# Mutating an antibody against 6-carboxy-5,6,7,8-tetrahydropterin synthase

A leucine at the end of a helix, just after a proline, marks this site on bacterial 6-carboxy-5,6,7,8-tetrahydropterin synthase. The binder is an antibody Fv whose heavy chain (HC) gathers around that leucine while its light chain (LC) lies farther back along the helix.

Target sequence: MEIYKDFSFDSAHFLPHVPEGHKCKNMHGHTYRLRVFVKGERHPHLGWIMDFKELKDIINPLIDQLDHKLINDIKGLENPTAENITVWIWDNIKPLLSNLSKIELYETPTTGVIYNGE

Starting antibody: VH: EVQLVESGGGLVKPGGSLRLSCAASGFTYKYYVSHWVRQTPEKRLEWVATISPVDGGTYFPDSVKGRFTISRDNAKNSLYLQMNSLRAEDTAVYYCARQRLIFAGGRTHIIEVWGQGTTVTVSS VL: DIVMTQTPLSLSVTPGQPASISCKSSQRLQRGNTNTHLNWYLQKPGQSPQLLIYYVDDRASGVPDRFSGSGSGTDFTLKISRVEAEDVGVYYCMQTLQYPYTFGGGTKVEIK

The predicted pose of the binder on its target:
Amino acid sequence: MEIYKDFSFDSAHFLPHVPEGHKCKNMHGHTYRLRVFVKGERHPHLGWIMDFKELKDIINPLIDQLDHKLINDIKGLENPTAENITVWIWDNIKPLLSNLSKIELYETPTTGVIYNGE
Amino acid sequence: EVQLVESGGGLVKPGGSLRLSCAASGFTYKYYVSHWVRQTPEKRLEWVATISPVDGGTYFPDSVKGRFTISRDNAKNSLYLQMNSLRAEDTAVYYCARQRLIFAGGRTHIIEVWGQGTTVTVSS
Amino acid sequence: DIVMTQTPLSLSVTPGQPASISCKSSQRLQRGNTNTHLNWYLQKPGQSPQLLIYYVDDRASGVPDRFSGSGSGTDFTLKISRVEAEDVGVYYCMQTLQYPYTFGGGTKVEIK
Repeated sequence: MEIYKDFSFDSAHFLPHVPEGHKCKNMHGHTYRLRVFVKGERHPHLGWIMDFKELKDIINPLIDQLDHKLINDIKGLENPTAENITVWIWDNIKPLLSNLSKIELYETPTTGVIYNGE
Repeated sequence: EVQLVESGGGLVKPGGSLRLSCAASGFTYKYYVSHWVRQTPEKRLEWVATISPVDGGTYFPDSVKGRFTISRDNAKNSLYLQMNSLRAEDTAVYYCARQRLIFAGGRTHIIEVWGQGTTVTVSS
Repeated sequence: DIVMTQTPLSLSVTPGQPASISCKSSQRLQRGNTNTHLNWYLQKPGQSPQLLIYYVDDRASGVPDRFSGSGSGTDFTLKISRVEAEDVGVYYCMQTLQYPYTFGGGTKVEIK
């Protein structure tokens, strides 16, 4: 059984390695949507896999580092493609939450990245 | 002041068991990834266990998997390593260690704080 | 498992002279073009390991600026611009990209 929690953040970025003249080479912004999945079994007494508030409390500090920021200023995200941002998010959450099973990061309502650590 | 103090080391025969303890002060284990790392007599460093703070998930190398167990007692602010079926190769100084907190700018896969170590000798 | 290979095994240095330690990994220590998971530790005589450099080139708190790290991909270097007597000990590189976490074999630095 998997549960999930959605998060969002508004960030600017530019893609420094795309060809000259490509629009993404210029600074621009997105409203990113992040979905975080946790896989596990229901607690025999409590009936849940984990408290959604605890999941929120783990992840919100990471969201605060991205929200209203230029992502290129973050060490390790100097080339902030949606794929690289997704891997960075995974790397920061996974050590705290061993049952993290998947994340989805959407740059627009119709475009996103799905990552499960492989 | 952040401190980690290991205890419970000693001399044990092959096949025996030993439980190591690590008392933490100056911080609360509840929010930190925690590790055990050992140093062999040849001065090699080997990672031997990790426990995740939120869901209590554990990780081990194949050399100790199934023989060692890592646990945490948040009420006592302590970390433990249960070592079973000990072998001569497990002879080492055992350090408990704490990982950097996620709030420090998102570069967190860093074993930052180490204890003083406790010596385990497995000999017949 | 990711194998971490350090060279040289030992280094004897005149005080005030530079030192350089190499660490090579059996595979890249990053997922794509993100953070590179390579750290450096110093173990002084009679002490536990202490963090020197993290993520290739960031100095840990309190580490003097004579220590610097560099590298990418599979090849990494720790440099000491002017070795001092307090820099004596064993230096280890470590990868934290994936389990099992692995260390280099160590480089012993001595004053001659």

Nothing here is measured in a laboratory: structures and outcomes alike are computed predictions. Numbering is sequential along each chain, and residues without an HC or LC label belong to the target. Each variant is compared with the parent sequence, the best design so far, and its mutations are carried forward only where stated.

## HC Phe103 to Lys

HC Phe103, in CDR-H3, rests against Pro61. The predicted affinity with lysine exceeds that of the parent sequence, and the mutation is kept. Lysine preserves the proline contact, while HC Asp55 gains packing against Asn99. A charged tip may suit this spot better than a ring, though the contacts hardly explain the gain.

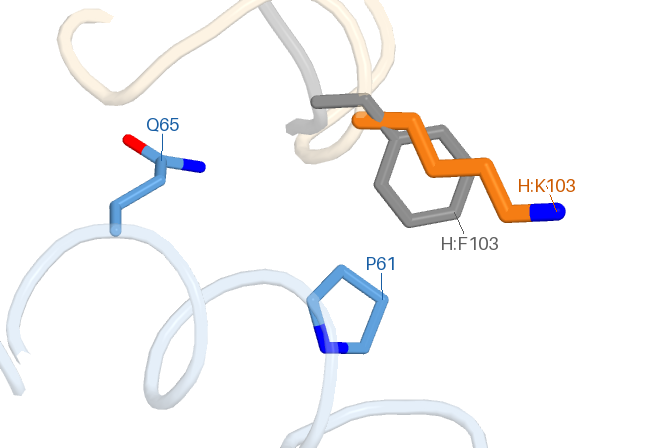
HC Phe103 to Lys, with the old side chain gray, the new one orange, and target Pro61 and Gln65 blue. Each close-up shows one of several predicted models, with close polar atoms joined by dashes; the text counts only contacts that most of the models share.

## HC Leu101 to Phe

HC Leu101, also in CDR-H3, makes no lasting target contact. Carrying phenylalanine, the antibody is predicted to bind about as well as the parent sequence. The ring finds no partner either, which probably explains the indifference.

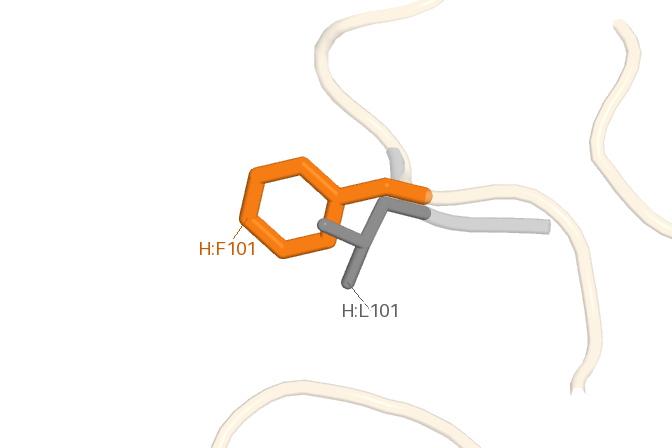
HC Leu101 to Phe, with no target residue near enough to draw.

## HC Asp55 to Met and LC His37 to Asn

HC Asp55, in CDR-H2, lies along the Leu97 to Asn99 loop, hydrogen-bonding to Ser98 and to the backbone of Ser98 and Asn99. LC His37 grazes Asp91. When both mutations are modeled, the complex is destabilized.

Methionine touches only Asn99, and asparagine has no steady partner. Losing the aspartate's bonds is the likelier cause, despite a new bond from the HC Gly57 backbone to Ser98.

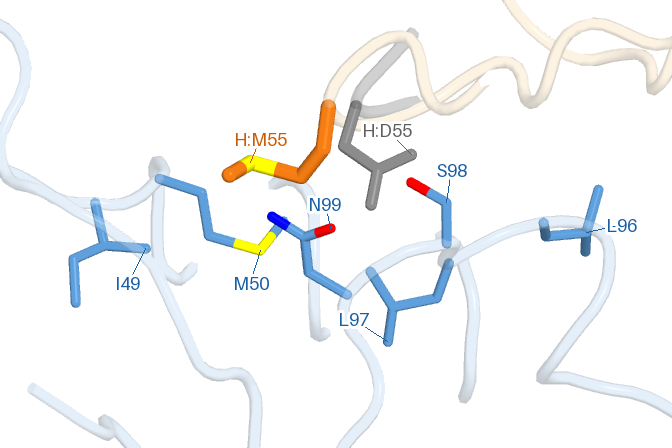
HC Asp55 to Met, beside target Leu97, Ser98 and Asn99.

## HC Ser52 to Met and HC Arg107 to Asp

HC Ser52 hydrogen-bonds to the Pro95 backbone. HC Arg107 leans on the similarly charged Lys75 and bonds to Asn92 through its backbone. In predicted binding, this pair greatly underperforms the parent sequence. No reliable complex emerges. Aspartate might seem a better neighbor for Lys75, but methionine may crowd the serine's space, and the two effects cannot be separated.

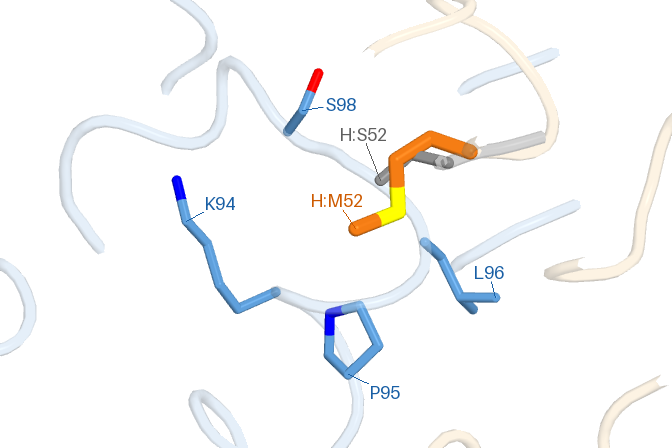
HC Ser52 to Met, near target Lys94, Pro95 and Leu96.

## LC Thr34 to Ile

LC Thr34, in CDR-L1, sits against Asn84 and Val87. Built into the parent sequence, isoleucine roughly preserves predicted binding. It keeps both contacts and reaches Trp88, suggesting that a branched shape suffices without the hydroxyl.

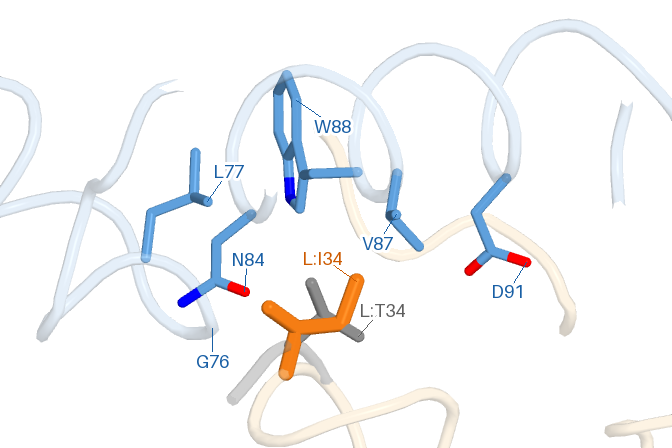
LC Thr34 to Ile, with target Asn84, Val87 and Trp88.

## HC Pro53 to Trp

HC Pro53 presses against Leu96, the helix-ending leucine. Tryptophan here is predicted to be strongly affinity-reducing. The antibody can no longer be placed with confidence, perhaps because the indole is too bulky or because CDR-H2 needs proline's rigidity.

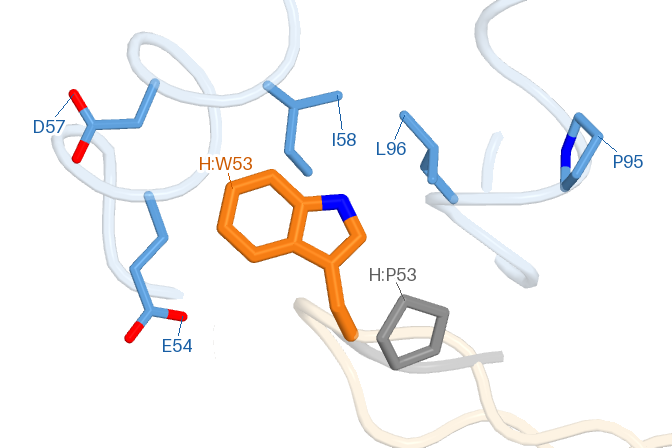
HC Pro53 to Trp, near target Ile58, Pro95 and Leu96.

## HC Asp55 to Ala and HC Arg107 to Trp

HC Asp55 bonds to Ser98 and Asn99, while HC Arg107 meets Lys75 and Asn92. The computed affinity of this variant trails far behind that of the parent sequence. Its binding geometry is uncertain. Alanine cannot make side-chain hydrogen bonds and tryptophan may fit poorly, so either could be responsible.

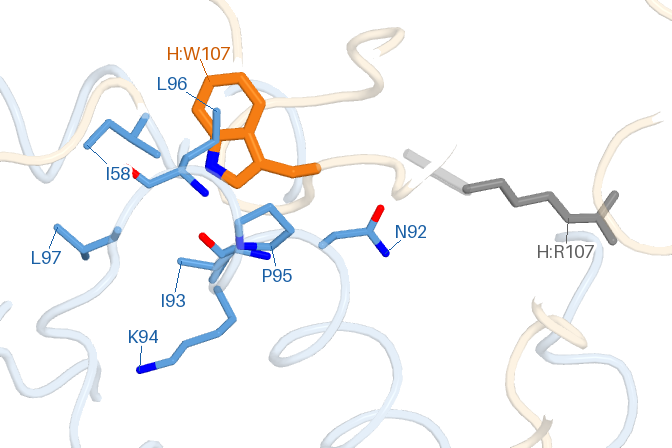
HC Arg107 to Trp, laid onto the parent's pose, with target Asn92, Pro95 and Leu96.

## LC Gly32 to Lys

LC Gly32 only brushes Asn84. Carrying lysine, the antibody is expected to bind worse than the parent sequence. The new side chain skims Asn84, Val87 and Glu118, while packing is lost between LC Arg31 and Val87, HC Val54 and Glu54, and HC Asp55 and Asn99. Lysine seems to shift the interface without gaining a firm hold.

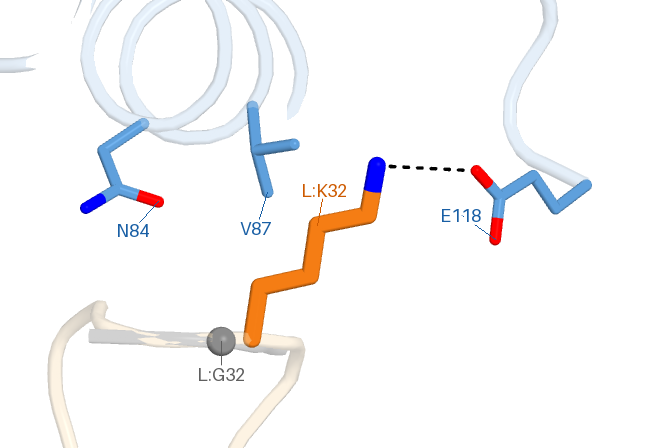
LC Gly32 to Lys, with target Asn84, Val87 and Glu118.

## HC Val54 to Gln and HC Thr108 to Glu

HC Val54 nestles among Glu54, Ile58, Leu96 and Leu97, sharing a backbone hydrogen bond with Leu96. HC Thr108 bonds to Asn92. With both mutations, the modeled complex is severely destabilized and yields no trustworthy arrangement. A polar amide may suit the largely hydrophobic patch poorly, and glutamate may be too long to replace threonine.

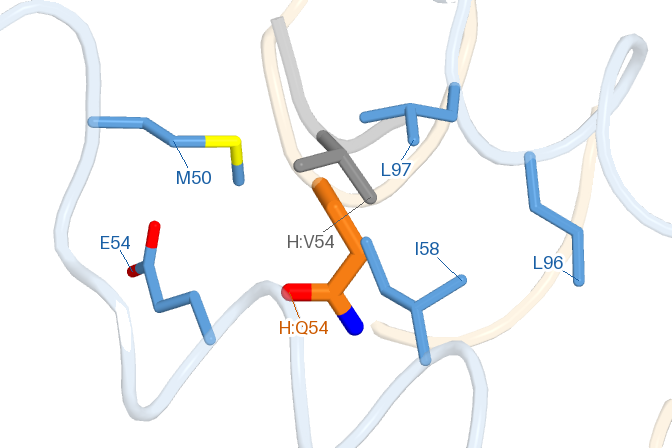
HC Val54 to Gln, among target Glu54, Ile58, Leu96 and Leu97.

## HC Asp55 to Thr and LC Thr34 to Ser

HC Asp55 holds the Ser98 loop, and LC Thr34 touches Asn84 and Val87. The variant ranks far below the parent sequence in predicted binding, with no dependable contacts to inspect. Every variant so far that removes this aspartate fares worse, which casts suspicion on its loss, although each carries a second mutation.

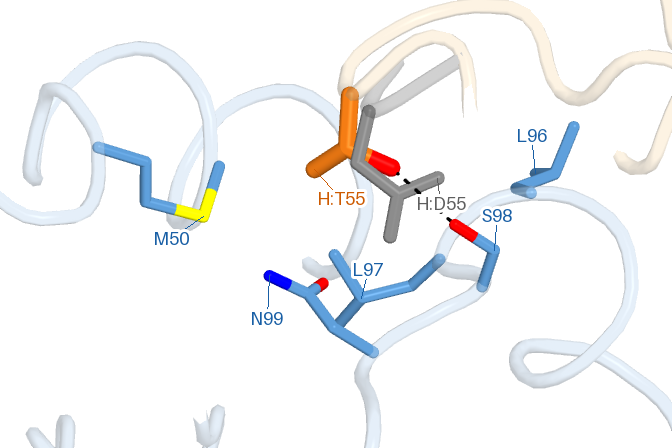
HC Asp55 to Thr, beside target Leu97, Ser98 and Asn99.

## LC Asn33 to Asp and LC Asn35 to Tyr

LC Asn33 touches Asn79, and LC Asn35 hydrogen-bonds to the Gly76 backbone. Together, the mutations loosen predicted binding.

Aspartate bonds to Asn79, tyrosine lies against Gly76 and Trp88, and Lys75 gains a salt bridge with LC Asp57 while losing its close charge encounter with HC Arg107. However, the Gly76 bond disappears, and HC Val54 slips from Glu54 and Leu97. These losses may outweigh the gains.

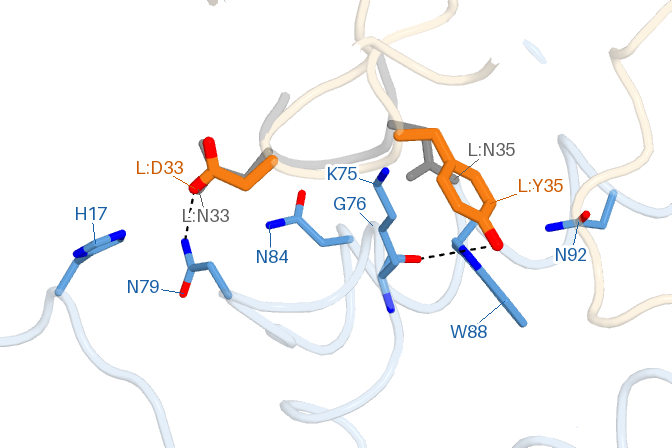
LC Asn33 to Asp and LC Asn35 to Tyr, with target Gly76, Asn79 and Trp88.

## HC Val54 to Tyr and HC Gly105 to Gln

HC Val54 occupies the patch around Ile58 and Leu96, and HC Gly105 just reaches Gln65. The pair is predicted to be about affinity-neutral.

Tyrosine retains Glu54, Ile58 and Leu96 but loses Leu97 and the backbone bond, and glutamine grazes Gln65 and Trp88. New interactions may compensate: HC Thr108 with the Asn92 backbone, HC His109 with Asp91, and LC Asp57 with Lys75.

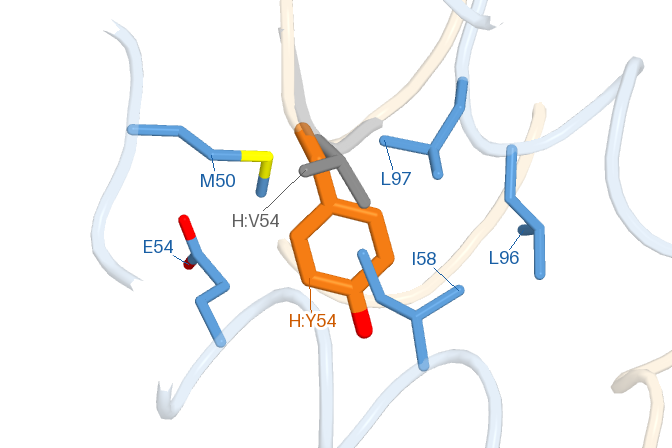
HC Val54 to Tyr, among target Glu54, Ile58, Leu96 and Leu97.

## HC Gly106 to Arg and LC Asn35 to Tyr

The HC Gly106 backbone bonds to Gln65, and LC Asn35 bonds to Gly76. The affinity predicted for this pair falls far short of the parent's, and no convincing pose appears. The same tyrosine accompanies a smaller loss above, so arginine may add harm by distorting CDR-H3, though it is not tested alone.

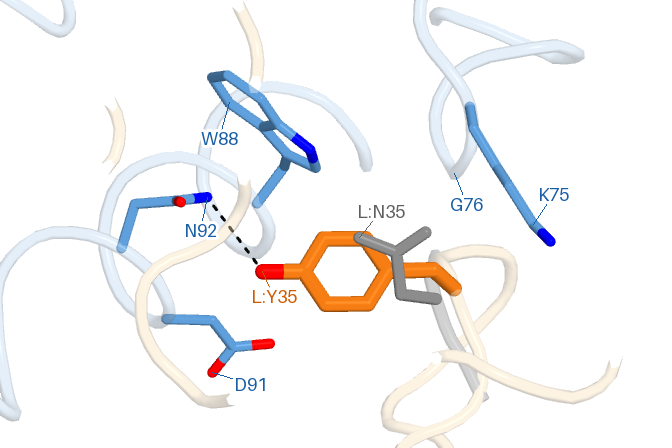
LC Asn35 to Tyr, near target Lys75, Gly76 and Trp88.

## HC Ser52 to Thr

HC Ser52 bonds to the Pro95 backbone. Carrying threonine, the antibody is predicted to bind worse than the parent sequence. The bond gives way to glancing contacts with Pro95, Leu96 and Ser98, and HC Thr108 loses its bond to Asn92. Even an added methyl group appears to displace the hydroxyl.

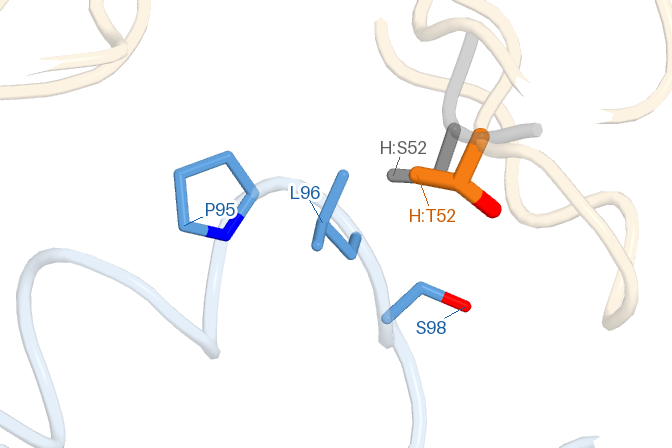
HC Ser52 to Thr, with target Pro95, Leu96 and Ser98.

## LC Gly32 to Leu and LC Asn33 to Glu

LC Gly32 scarcely meets Asn84, and LC Asn33 rests on Asn79. When the two mutations are modeled, the complex is greatly stabilized, and both join the parent sequence.

Leucine settles against Glu83, Asn84 and Val87. Glutamate keeps the Asn79 contact and hydrogen-bonds to both Asn79 and Asn84, with its backbone also engaging Asn84. Nonpolar packing and longer polar reach plausibly anchor CDR-L1, but neither mutation can be credited alone.

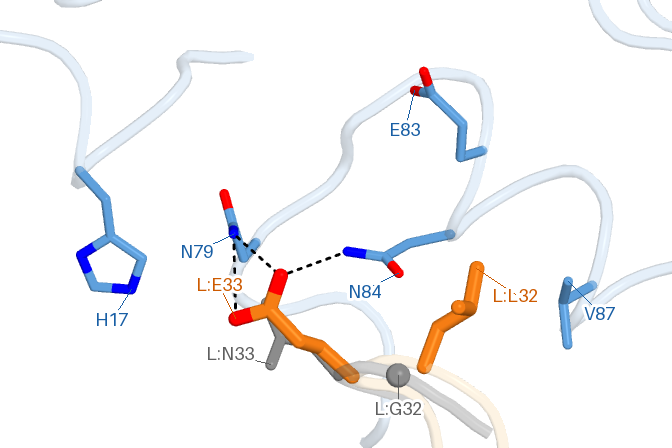
LC Gly32 to Leu and LC Asn33 to Glu, with target Asn79, Glu83, Asn84 and Val87.

## HC Ser52 to Gln

HC Ser52 still bonds to the Pro95 backbone. With glutamine, the variant underperforms the parent sequence by a wide margin in predicted binding.

Glutamine bonds to the backbone of Lys94, Pro95 and Ser98, yet HC Val33 and HC Val54 both lose hold of Leu96. The longer side chain probably props the antibody away from that leucine, a cost that extra hydrogen bonds do not repay.

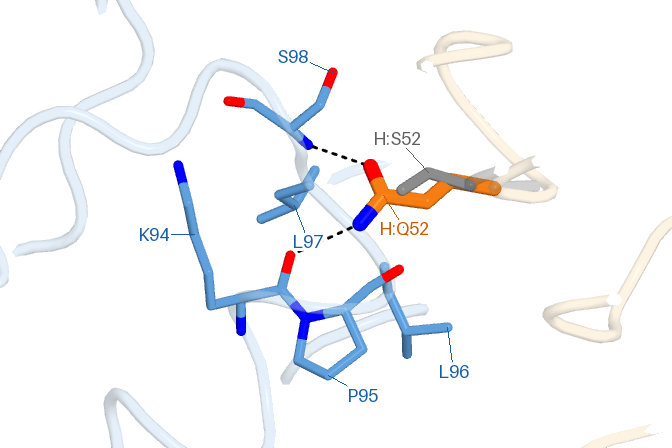
HC Ser52 to Gln, with target Lys94, Pro95, Leu96 and Ser98.

## HC His109 to Lys

HC His109 bonds to the Asp91 backbone and touches Pro95. Introduced into the parent sequence, lysine leaves predicted binding about the same. Only the Pro95 contact remains, suggesting that the hydrogen bond is dispensable.

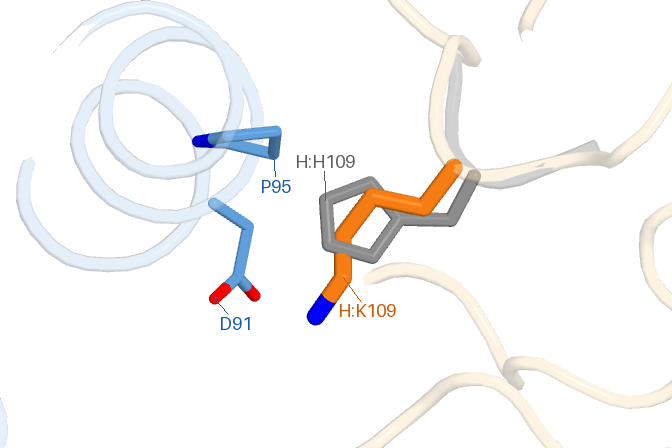
HC His109 to Lys, beside target Asp91 and Pro95.

## What the target wants from a binder

The best design combines HC Phe103 to Lys, LC Gly32 to Leu and LC Asn33 to Glu. It is predicted to bind far better than the starting antibody, with a confidently modeled interface.

Final sequence: VH: EVQLVESGGGLVKPGGSLRLSCAASGFTYKYYVSHWVRQTPEKRLEWVATISPVDGGTYFPDSVKGRFTISRDNAKNSLYLQMNSLRAEDTAVYYCARQRLIKAGGRTHIIEVWGQGTTVTVSS VL: DIVMTQTPLSLSVTPGQPASISCKSSQRLQRLETNTHLNWYLQKPGQSPQLLIYYVDDRASGVPDRFSGSGSGTDFTLKISRVEAEDVGVYYCMQTLQYPYTFGGGTKVEIK

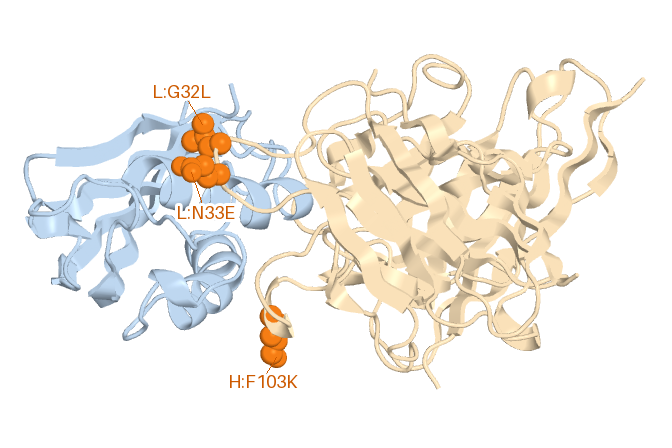
The final complex, with the target pale blue, the antibody pale orange and the mutated side chains as orange spheres.

The predictions favor a close heavy-chain fit around Pro95 and Leu96: a small serine at HC 52, proline at HC 53, and hydrophobic packing from HC Val33 and HC Val54, with tyrosine tolerated at HC 54 in one pairing. They also favor keeping HC Asp55 bonded to the Ser98 loop, HC Gly106 through HC Thr108 against Gln65 and Asn92, and LC Asn35 against Gly76, although that evidence comes from double mutations.

The largest predicted gain lies in CDR-L1, where a nonpolar leucine at LC 32 and a hydrogen-bonding glutamate at LC 33 together cover Asn79, Asn84 and Val87. Lysine is preferred to phenylalanine at HC 103, though it has no steady target contact in the final model. HC 101, HC 109 and LC 34 each accept a substitution without benefit.

The models argue against added bulk at HC 52 or HC 53, lysine at LC 32, and new polar contacts made at the expense of packing around Leu96.